User: The target is a bacteriocin immunity protein from Bacillota. Where does this 93-residue minibinder sit on it?

Target: MEVTQEQLHEMVQSEVNAAIAAKSLAPVKAKNTAWMELKNDISKFVNEKYGKNPKAYSLSDAVKTIIRFHLGVSNVYQINESNIDEARRIFELLKANI

Starting binder: NNDDVIEGEPLPVRLDRLERKYFGSVFNILFIAAAIILDVVAIAQAKKDGDTRRTMNVTNQLASHQSQLRAAKRLARRLKAAVARTKQLIANQ

Structure prediction before any mutation:
Amino acid sequence: MEVTQEQLHEMVQSEVNAAIAAKSLAPVKAKNTAWMELKNDISKFVNEKYGKNPKAYSLSDAVKTIIRFHLGVSNVYQINESNIDEARRIFELLKANI
Amino acid sequence: NNDDVIEGEPLPVRLDRLERKYFGSVFNILFIAAAIILDVVAIAQAKKDGDTRRTMNVTNQLASHQSQLRAAKRLARRLKAAVARTKQLIANQ
Repeated sequence: MEVTQEQLHEMVQSEVNAAIAAKSLAPVKAKNTAWMELKNDISKFVNEKYGKNPKAYSLSDAVKTIIRFHLGVSNVYQINESNIDEARRIFELLKANI
Repeated sequence: NNDDVIEGEPLPVRLDRLERKYFGSVFNILFIAAAIILDVVAIAQAKKDGDTRRTMNVTNQLASHQSQLRAAKRLARRLKAAVARTKQLIANQ
């Protein structure tokens, strides 16, 4: 159940490239479909496995925070088409462990 | 086994306590997984920099975090089972 070296290496390269790209782009203020779908998938997974309760909501928030941290973005509106694939890879790695 | 039992504790109170411990163990697993991601990033950067000593040090750190992850998963499995047993006991009242 551990992440392979190759999977994490790919994430490193993608994370660096996404950070460079994010520096050169203006934030998109309108919600985008990619982030909304990821957010819903995180909530669905946590709610199905851990229930709908304050601890489960805190767990969902922690997952979102870890994703933001690893992407190098300061808010969820910076998650968009340019970095959503990396965001989902991070989510899948976290999900496989919890 | 007896390590999830406190003498005199009602079953609903035991269930609440064990569920809190279980959630704590899940958060612990989550944070160890996050640390492993950081380790791999650091190893890749150290290799790119040609820093052989830092590469070795972070590789050892990664191995330690992976060992912690295995132990944390064992604890979470035991707590999940304890929660399930306690729910069954309550249901059988």

Advisor: The binder's first helix lies along a mostly helical, largely nonpolar surface that includes target Tyr50, Leu59, Val63, Ile66, Leu94 and Ile98. All structures and outcomes here are computed, and none is measured. Each variant is compared with the parent sequence, the best design up to that point.

User: What happens with Leu30→Trp, Ile37→Gln and Lys73→Tyr in the binder?

Advisor: Computed binding goes down sharply, and no reliable pose emerges. Leu30 sat among target Ala62, Val63, Ile66, Leu94 and Ile98, where tryptophan may be too large. Ile37 touched target Met11 and His70, and Lys73 hydrogen-bonded to target Asn97, so those changes could also contribute.

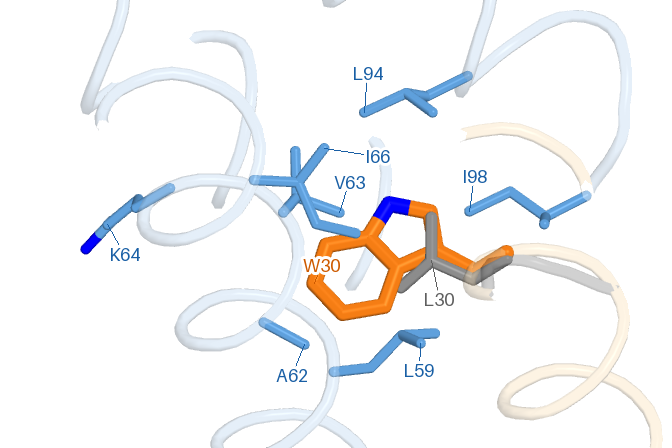
Leu30→Trp overlaid on the parent pose near target Val63, Ile66 and Leu94, with the old side chain gray, the new orange and target residues blue. Here and below, any dashes link polar atoms that lie close in one sampled model; a bond that most other predictions lack is treated as absent in the text.

User: And Phe23→Met with Phe27→Val?

Advisor: This variant is expected to be a much weaker binder, with no dependable placement. Phe23 lay against target Tyr50, Lys55 and Ala56, and Phe27 against target Ser58 and Leu59. Removing both rings probably sacrifices too much packing.

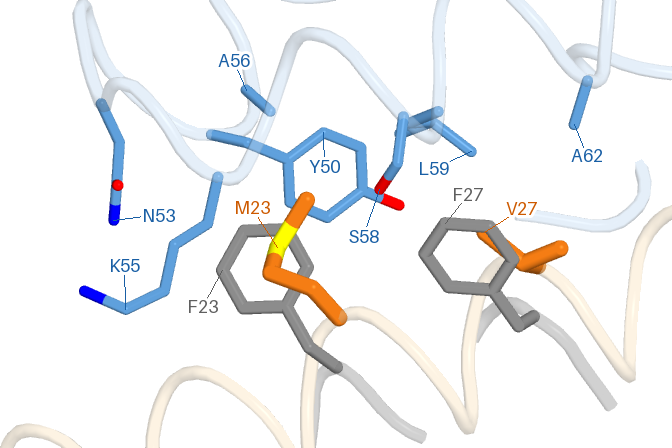
Phe23→Met and Phe27→Val beside target Tyr50, Lys55 and Leu59.

User: What about Phe23→Leu with Ile29→Trp?

Advisor: The pair is predicted to weaken binding greatly, leaving the pose uncertain. Leucine may cover target Tyr50 less well than a ring, while tryptophan may crowd target Asn97 and Ile98, where Ile29 rested.

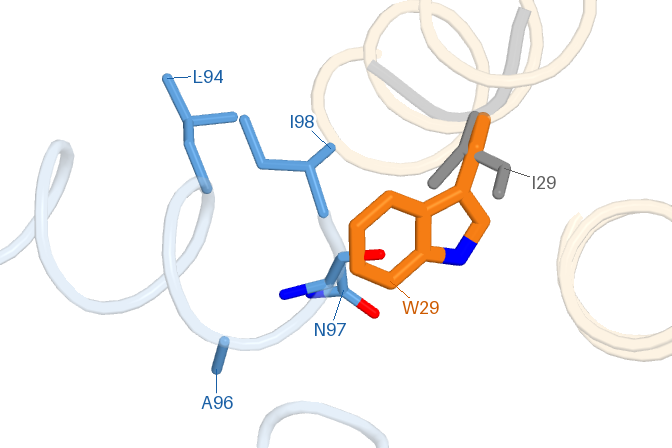
Ile29→Trp overlaid on the parent pose near target Asn97 and Ile98.

User: How do Ala34→Gly and Ile37→Arg fare?

Advisor: The modelled interface deteriorates badly and has no clear arrangement. Ala34 touched target Ile66, and its backbone hydrogen-bonded to target His70. Glycine may loosen the helix, and arginine brings charge to where Ile37 met target Met11.

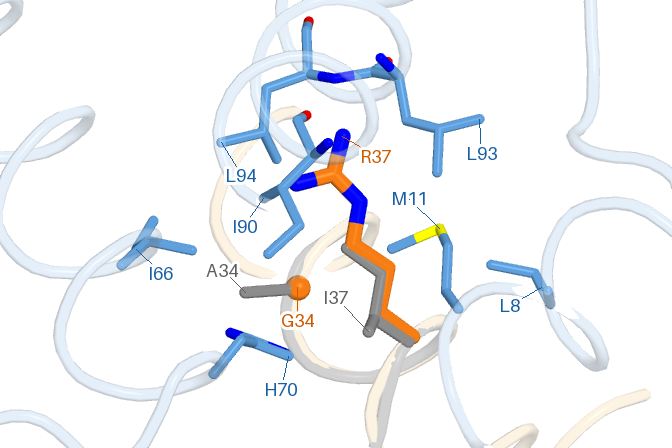
Ala34→Gly and Ile37→Arg overlaid on the parent pose near target Met11, Ile66 and His70.

User: What do Val41→Glu and Asn57→Arg do?

Advisor: They are predicted to strengthen binding greatly, and this variant becomes the parent sequence. Val41 only grazed target Val12 and Glu15. Glu41 forms a salt bridge with target Arg89 and a hydrogen bond with His70, apparently outweighing repulsion from the target's nearby Glu86.

Other contacts shift too. Binder Phe27, Ala33 and Ile37 gain target Ala62, Asn97 and Leu94, respectively, while binder Ala34 loses its hydrogen bond and Val40 leaves target Leu8. Position 57 has no lasting contact before or after, so Glu41 is the likelier cause, although no variant isolates it.

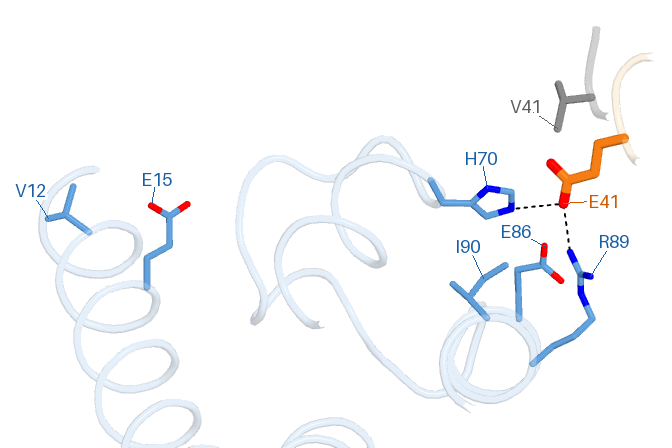
Val41→Glu with target His70, Glu86 and Arg89.

User: From there, what about Ala34→Leu and Ile37→Val?

Advisor: Computed binding falls steeply, without a trustworthy pose. Leucine may not fit where Ala34 met target Ile66, and valine shortens a side chain that reached target Ile90, Leu93 and Leu94.

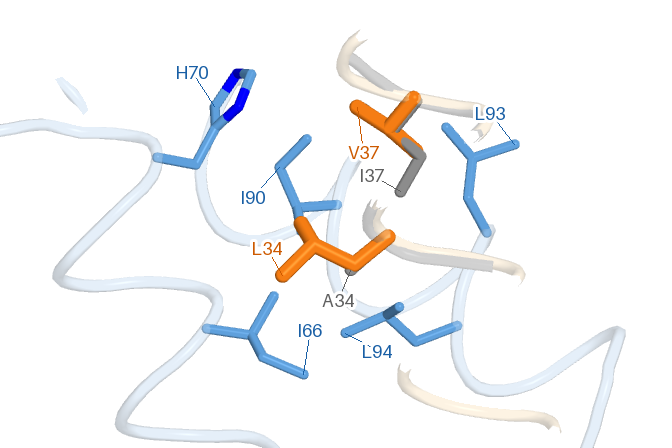
Ala34→Leu and Ile37→Val overlaid on the parent pose near target Ile66, Ile90 and Leu93.

User: And Arg20→Lys with Leu30→Phe?

Advisor: A much weaker binder is expected. Phe30 keeps target Val63 and Ile98 but trades Ala62, Ile66 and Leu94 for Tyr50 and Leu59. Binder Tyr22 and Phe23 lose target Tyr50, and Lys20 scarcely reaches target Lys55, where arginine packed. Despite some new contacts elsewhere, the larger ring may unsettle the helix's fit.

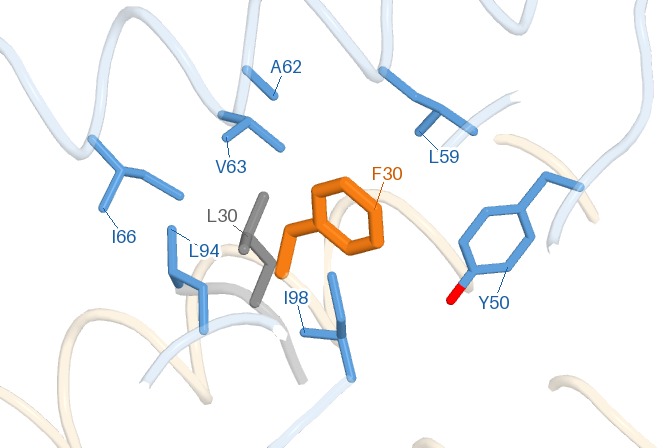
Leu30→Phe among target Tyr50, Leu59, Val63 and Ile98.

User: What follows from Ile29→Thr, Ala33→Trp and Glu41→Thr?

Advisor: Binding is predicted to weaken greatly, and the binder cannot be placed reliably. Thr41 lacks the charge that paired with target Arg89. Near target Asn97, Thr29 offers less nonpolar surface and Trp33 adds considerable bulk, so any of the three could be responsible.

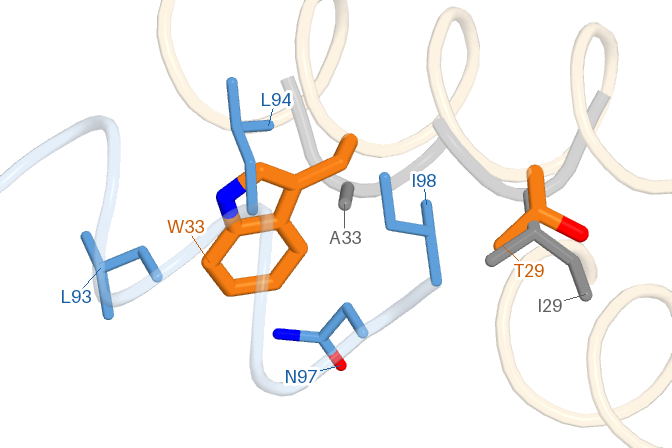
Ile29→Thr and Ala33→Trp near target Leu94, Asn97 and Ile98.

User: How about Ile29→Arg and Phe31→Tyr?

Advisor: Computed binding is about the same, so the parent sequence stays. Arg29 still touches target Ile98 and hydrogen-bonds to the backbone of target Asn97, while Tyr31 keeps the ring contact with target Ile66. Both positions seem to accept polar groups if some packing survives.

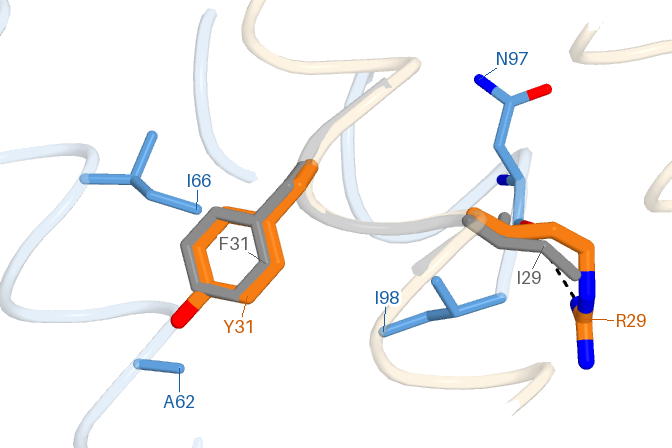
Ile29→Arg and Phe31→Tyr with target Ile66, Asn97 and Ile98.

User: And Arg20→Asp with Phe23→Tyr?

Advisor: Predicted binding holds roughly level, and neither change is kept. Asp20 replaces packing against target Lys55 with a salt bridge. Tyr23 retains the ring's contacts and adds hydrogen bonds to the target's Asn53 and Tyr50 backbone. These polar interactions may only repay the cost of shedding water.

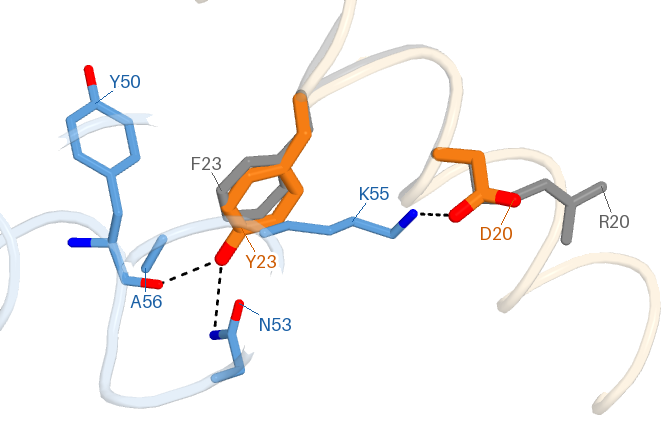
Arg20→Asp and Phe23→Tyr with target Tyr50, Asn53 and Lys55.

User: What about Val26→Met, Phe31→Val and Glu41→His?

Advisor: The modelled interface deteriorates severely, with no settled pose. Methionine may overfill Val26's space among target Tyr50, Leu59 and Ile98. Val31 has less reach toward target Ile66, and histidine cannot replace the salt bridge to target Arg89.

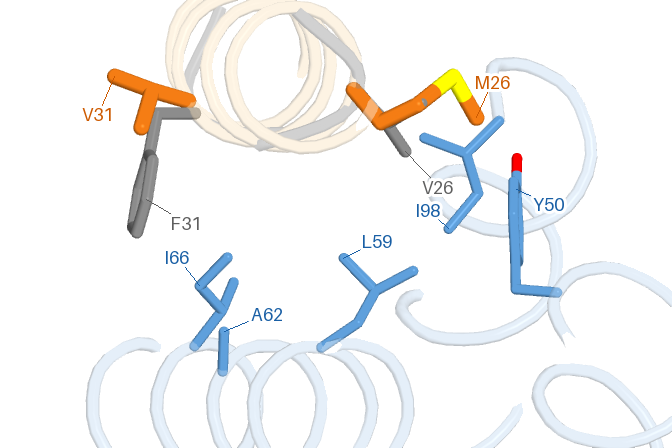
Val26→Met and Phe31→Val overlaid on the parent pose near target Tyr50, Leu59 and Ile66.

User: What do Val26→Tyr and Ala33→Asn give?

Advisor: Computed binding drops a long way, and the placement is unresolved. Tyrosine is plausibly too big for Val26's niche beside target Tyr50 and Leu59. Asparagine also suits a helix less well than the alanine that touched target Asn97.

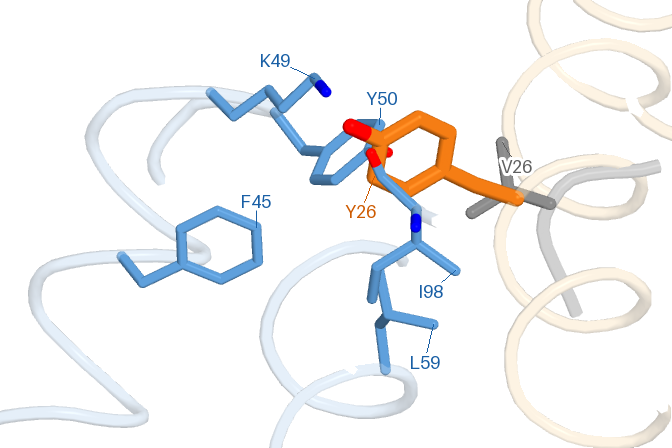
Val26→Tyr overlaid on the parent pose near target Tyr50, Leu59 and Ile98.

User: And Leu30→Glu with Leu38→Pro?

Advisor: This is expected to be a far weaker binder, lacking a credible pose. Glutamate would bury a charge among target Val63, Leu94 and Ile98. Leu38 only brushed target Phe69 and His70, but proline could disrupt the helix itself.

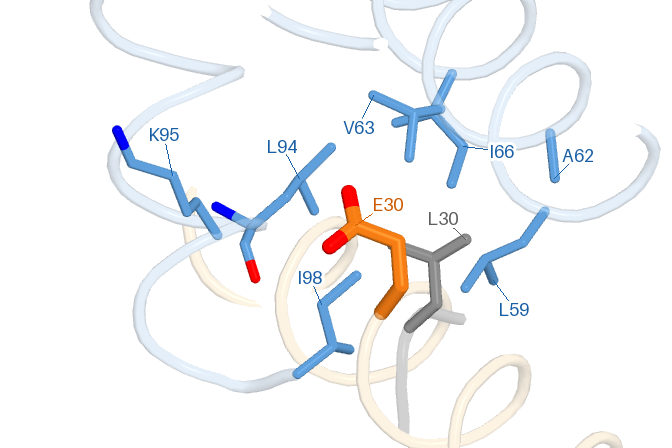
Leu30→Glu overlaid on the parent pose near target Val63, Leu94 and Ile98.

User: How do Phe31→Asp, Leu38→Gly and Leu69→Glu compare?

Advisor: They are predicted to weaken binding substantially, with no well-defined complex. Aspartate puts charge where Phe31 covered target Ile66. Both leucines had little target contact, so any harm from replacing them may come through the binder's fold.

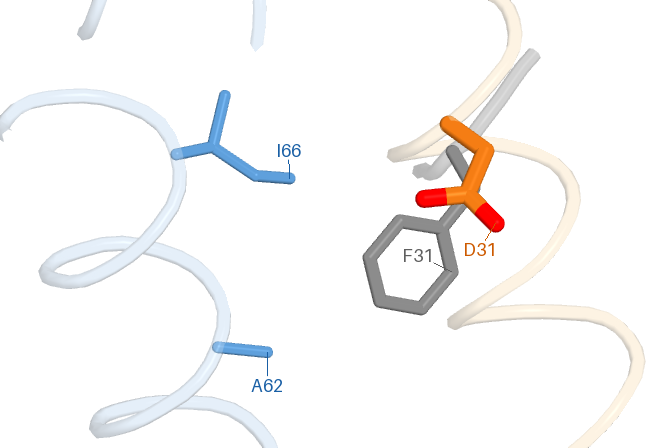
Phe31→Asp beside target Ala62 and Ile66.

User: What about Val26→Ile, Phe27→Gly and Ala33→Val?

Advisor: Computed binding goes up, and all three changes enter the parent sequence. Ile26 keeps target Tyr50, Leu59 and Ile98, while Val33 touches target Leu94 as well as Asn97. Gly27 gives up nearly all the ring's contacts with target Ser58, Leu59 and Ala62.

Elsewhere, binder Asp16 and Glu19 reach target Lys55, Asp16 with a salt bridge, although Leu30 loses target Ala62 and Ile66, and Ile37 loses target Leu94. Modest growth at two positions and a missing ring may let the helix settle more favorably, but their contributions cannot be separated.

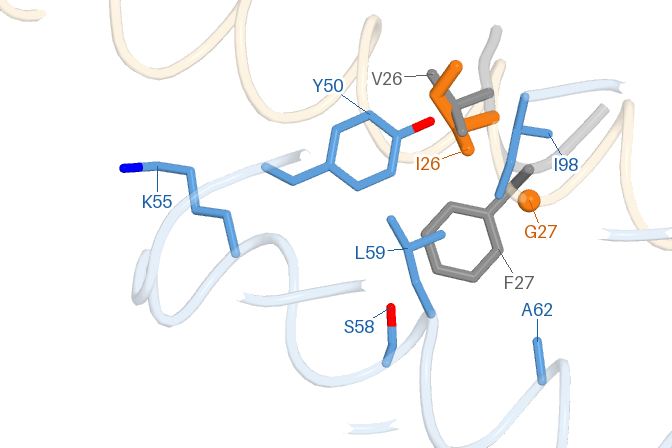
Val26→Ile and Phe27→Gly with target Tyr50, Ser58, Leu59 and Ile98.

User: And Asp16→Val, Ile29→Pro and Leu38→Lys?

Advisor: The modelled interface deteriorates sharply, leaving no reliable pose. Val16 cannot form the salt bridge with target Lys55, and proline probably distorts the helix where Ile29 met target Asn97 and Ile98. Leu38's marginal contact says little about lysine's role.

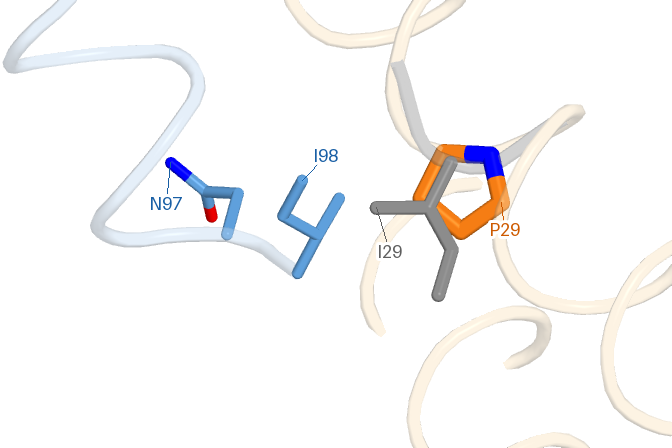
Ile29→Pro beside target Asn97 and Ile98.

User: What happens with Ala34→Val and Leu38→Tyr?

Advisor: This variant is expected to be a weaker binder. Val34 still meets target Ile66, and Tyr38, like leucine, hardly reaches target His70. However, binder Phe31 loses target Ala62, and Glu41 loses its hydrogen bond to target His70, suggesting that the added bulk nudges the helix.

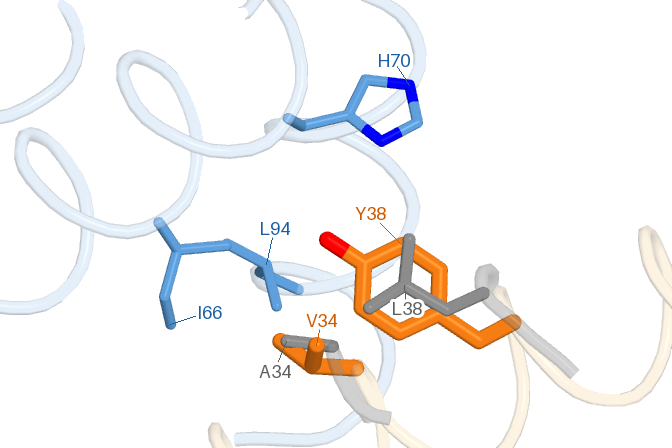
Ala34→Val and Leu38→Tyr with target Ile66, His70 and Leu94.

User: How about Asp16→Leu, Leu30→Gln and Glu41→Asp?

Advisor: Computed binding goes far down, and the pose is uncertain. Leu16 lacks the charge for target Lys55, and glutamine brings a polar group among target Val63, Leu94 and Ile98. Asp41 stays negative but may be too short to reach both target His70 and Arg89.

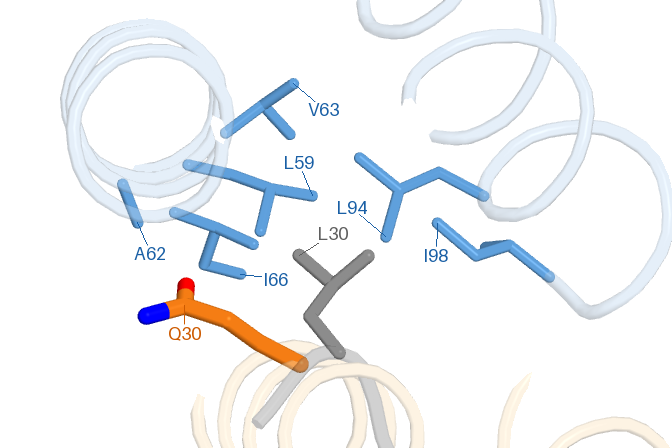
Leu30→Gln among target Val63, Leu94 and Ile98.

User: Which design ranks highest overall?

Advisor: The variant carrying Val26→Ile, Phe27→Gly, Ala33→Val, Val41→Glu and Asn57→Arg. It is expected to be a much stronger binder than the starting design, and its interface is predicted with confidence.

Its sequence: NNDDVIEGEPLPVRLDRLERKYFGSIGNILFIVAAIILDVEAIAQAKKDGDTRRTMRVTNQLASHQSQLRAAKRLARRLKAAVARTKQLIANQ

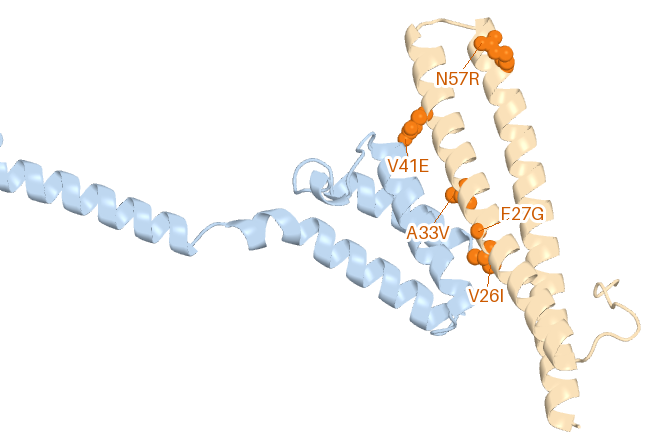
The whole final complex, with the target pale blue, the binder pale orange and side chains that differ from the start as orange spheres.

User: What does this target want from a binder?

Advisor: The predictions favor an unbroken helix with a closely fitted nonpolar face. On the binder, that means leucine at 30 against target Val63, Leu94 and Ile98, isoleucine at 26 and 37, and small side chains such as Val33 and Ala34. Rings at binder positions 22 and 23 cover target Tyr50, and another at 31 covers target Ile66. Tyrosine appears tolerated at 23 and 31, as does arginine at 29, while 27 can do without a ring.

Acidic residues flank this face: binder Glu41 pairs with target His70 and Arg89, and binder Asp16 and Glu19 with target Lys55. From the second helix, Lys73 hydrogen-bonds to target Asn97.

The predictions disfavor aromatic or polar residues at binder position 30, large side chains at 26, 33 and 34, replacing Glu41, and proline within the helix. Because the changes come in groups, each single-position preference remains an inference.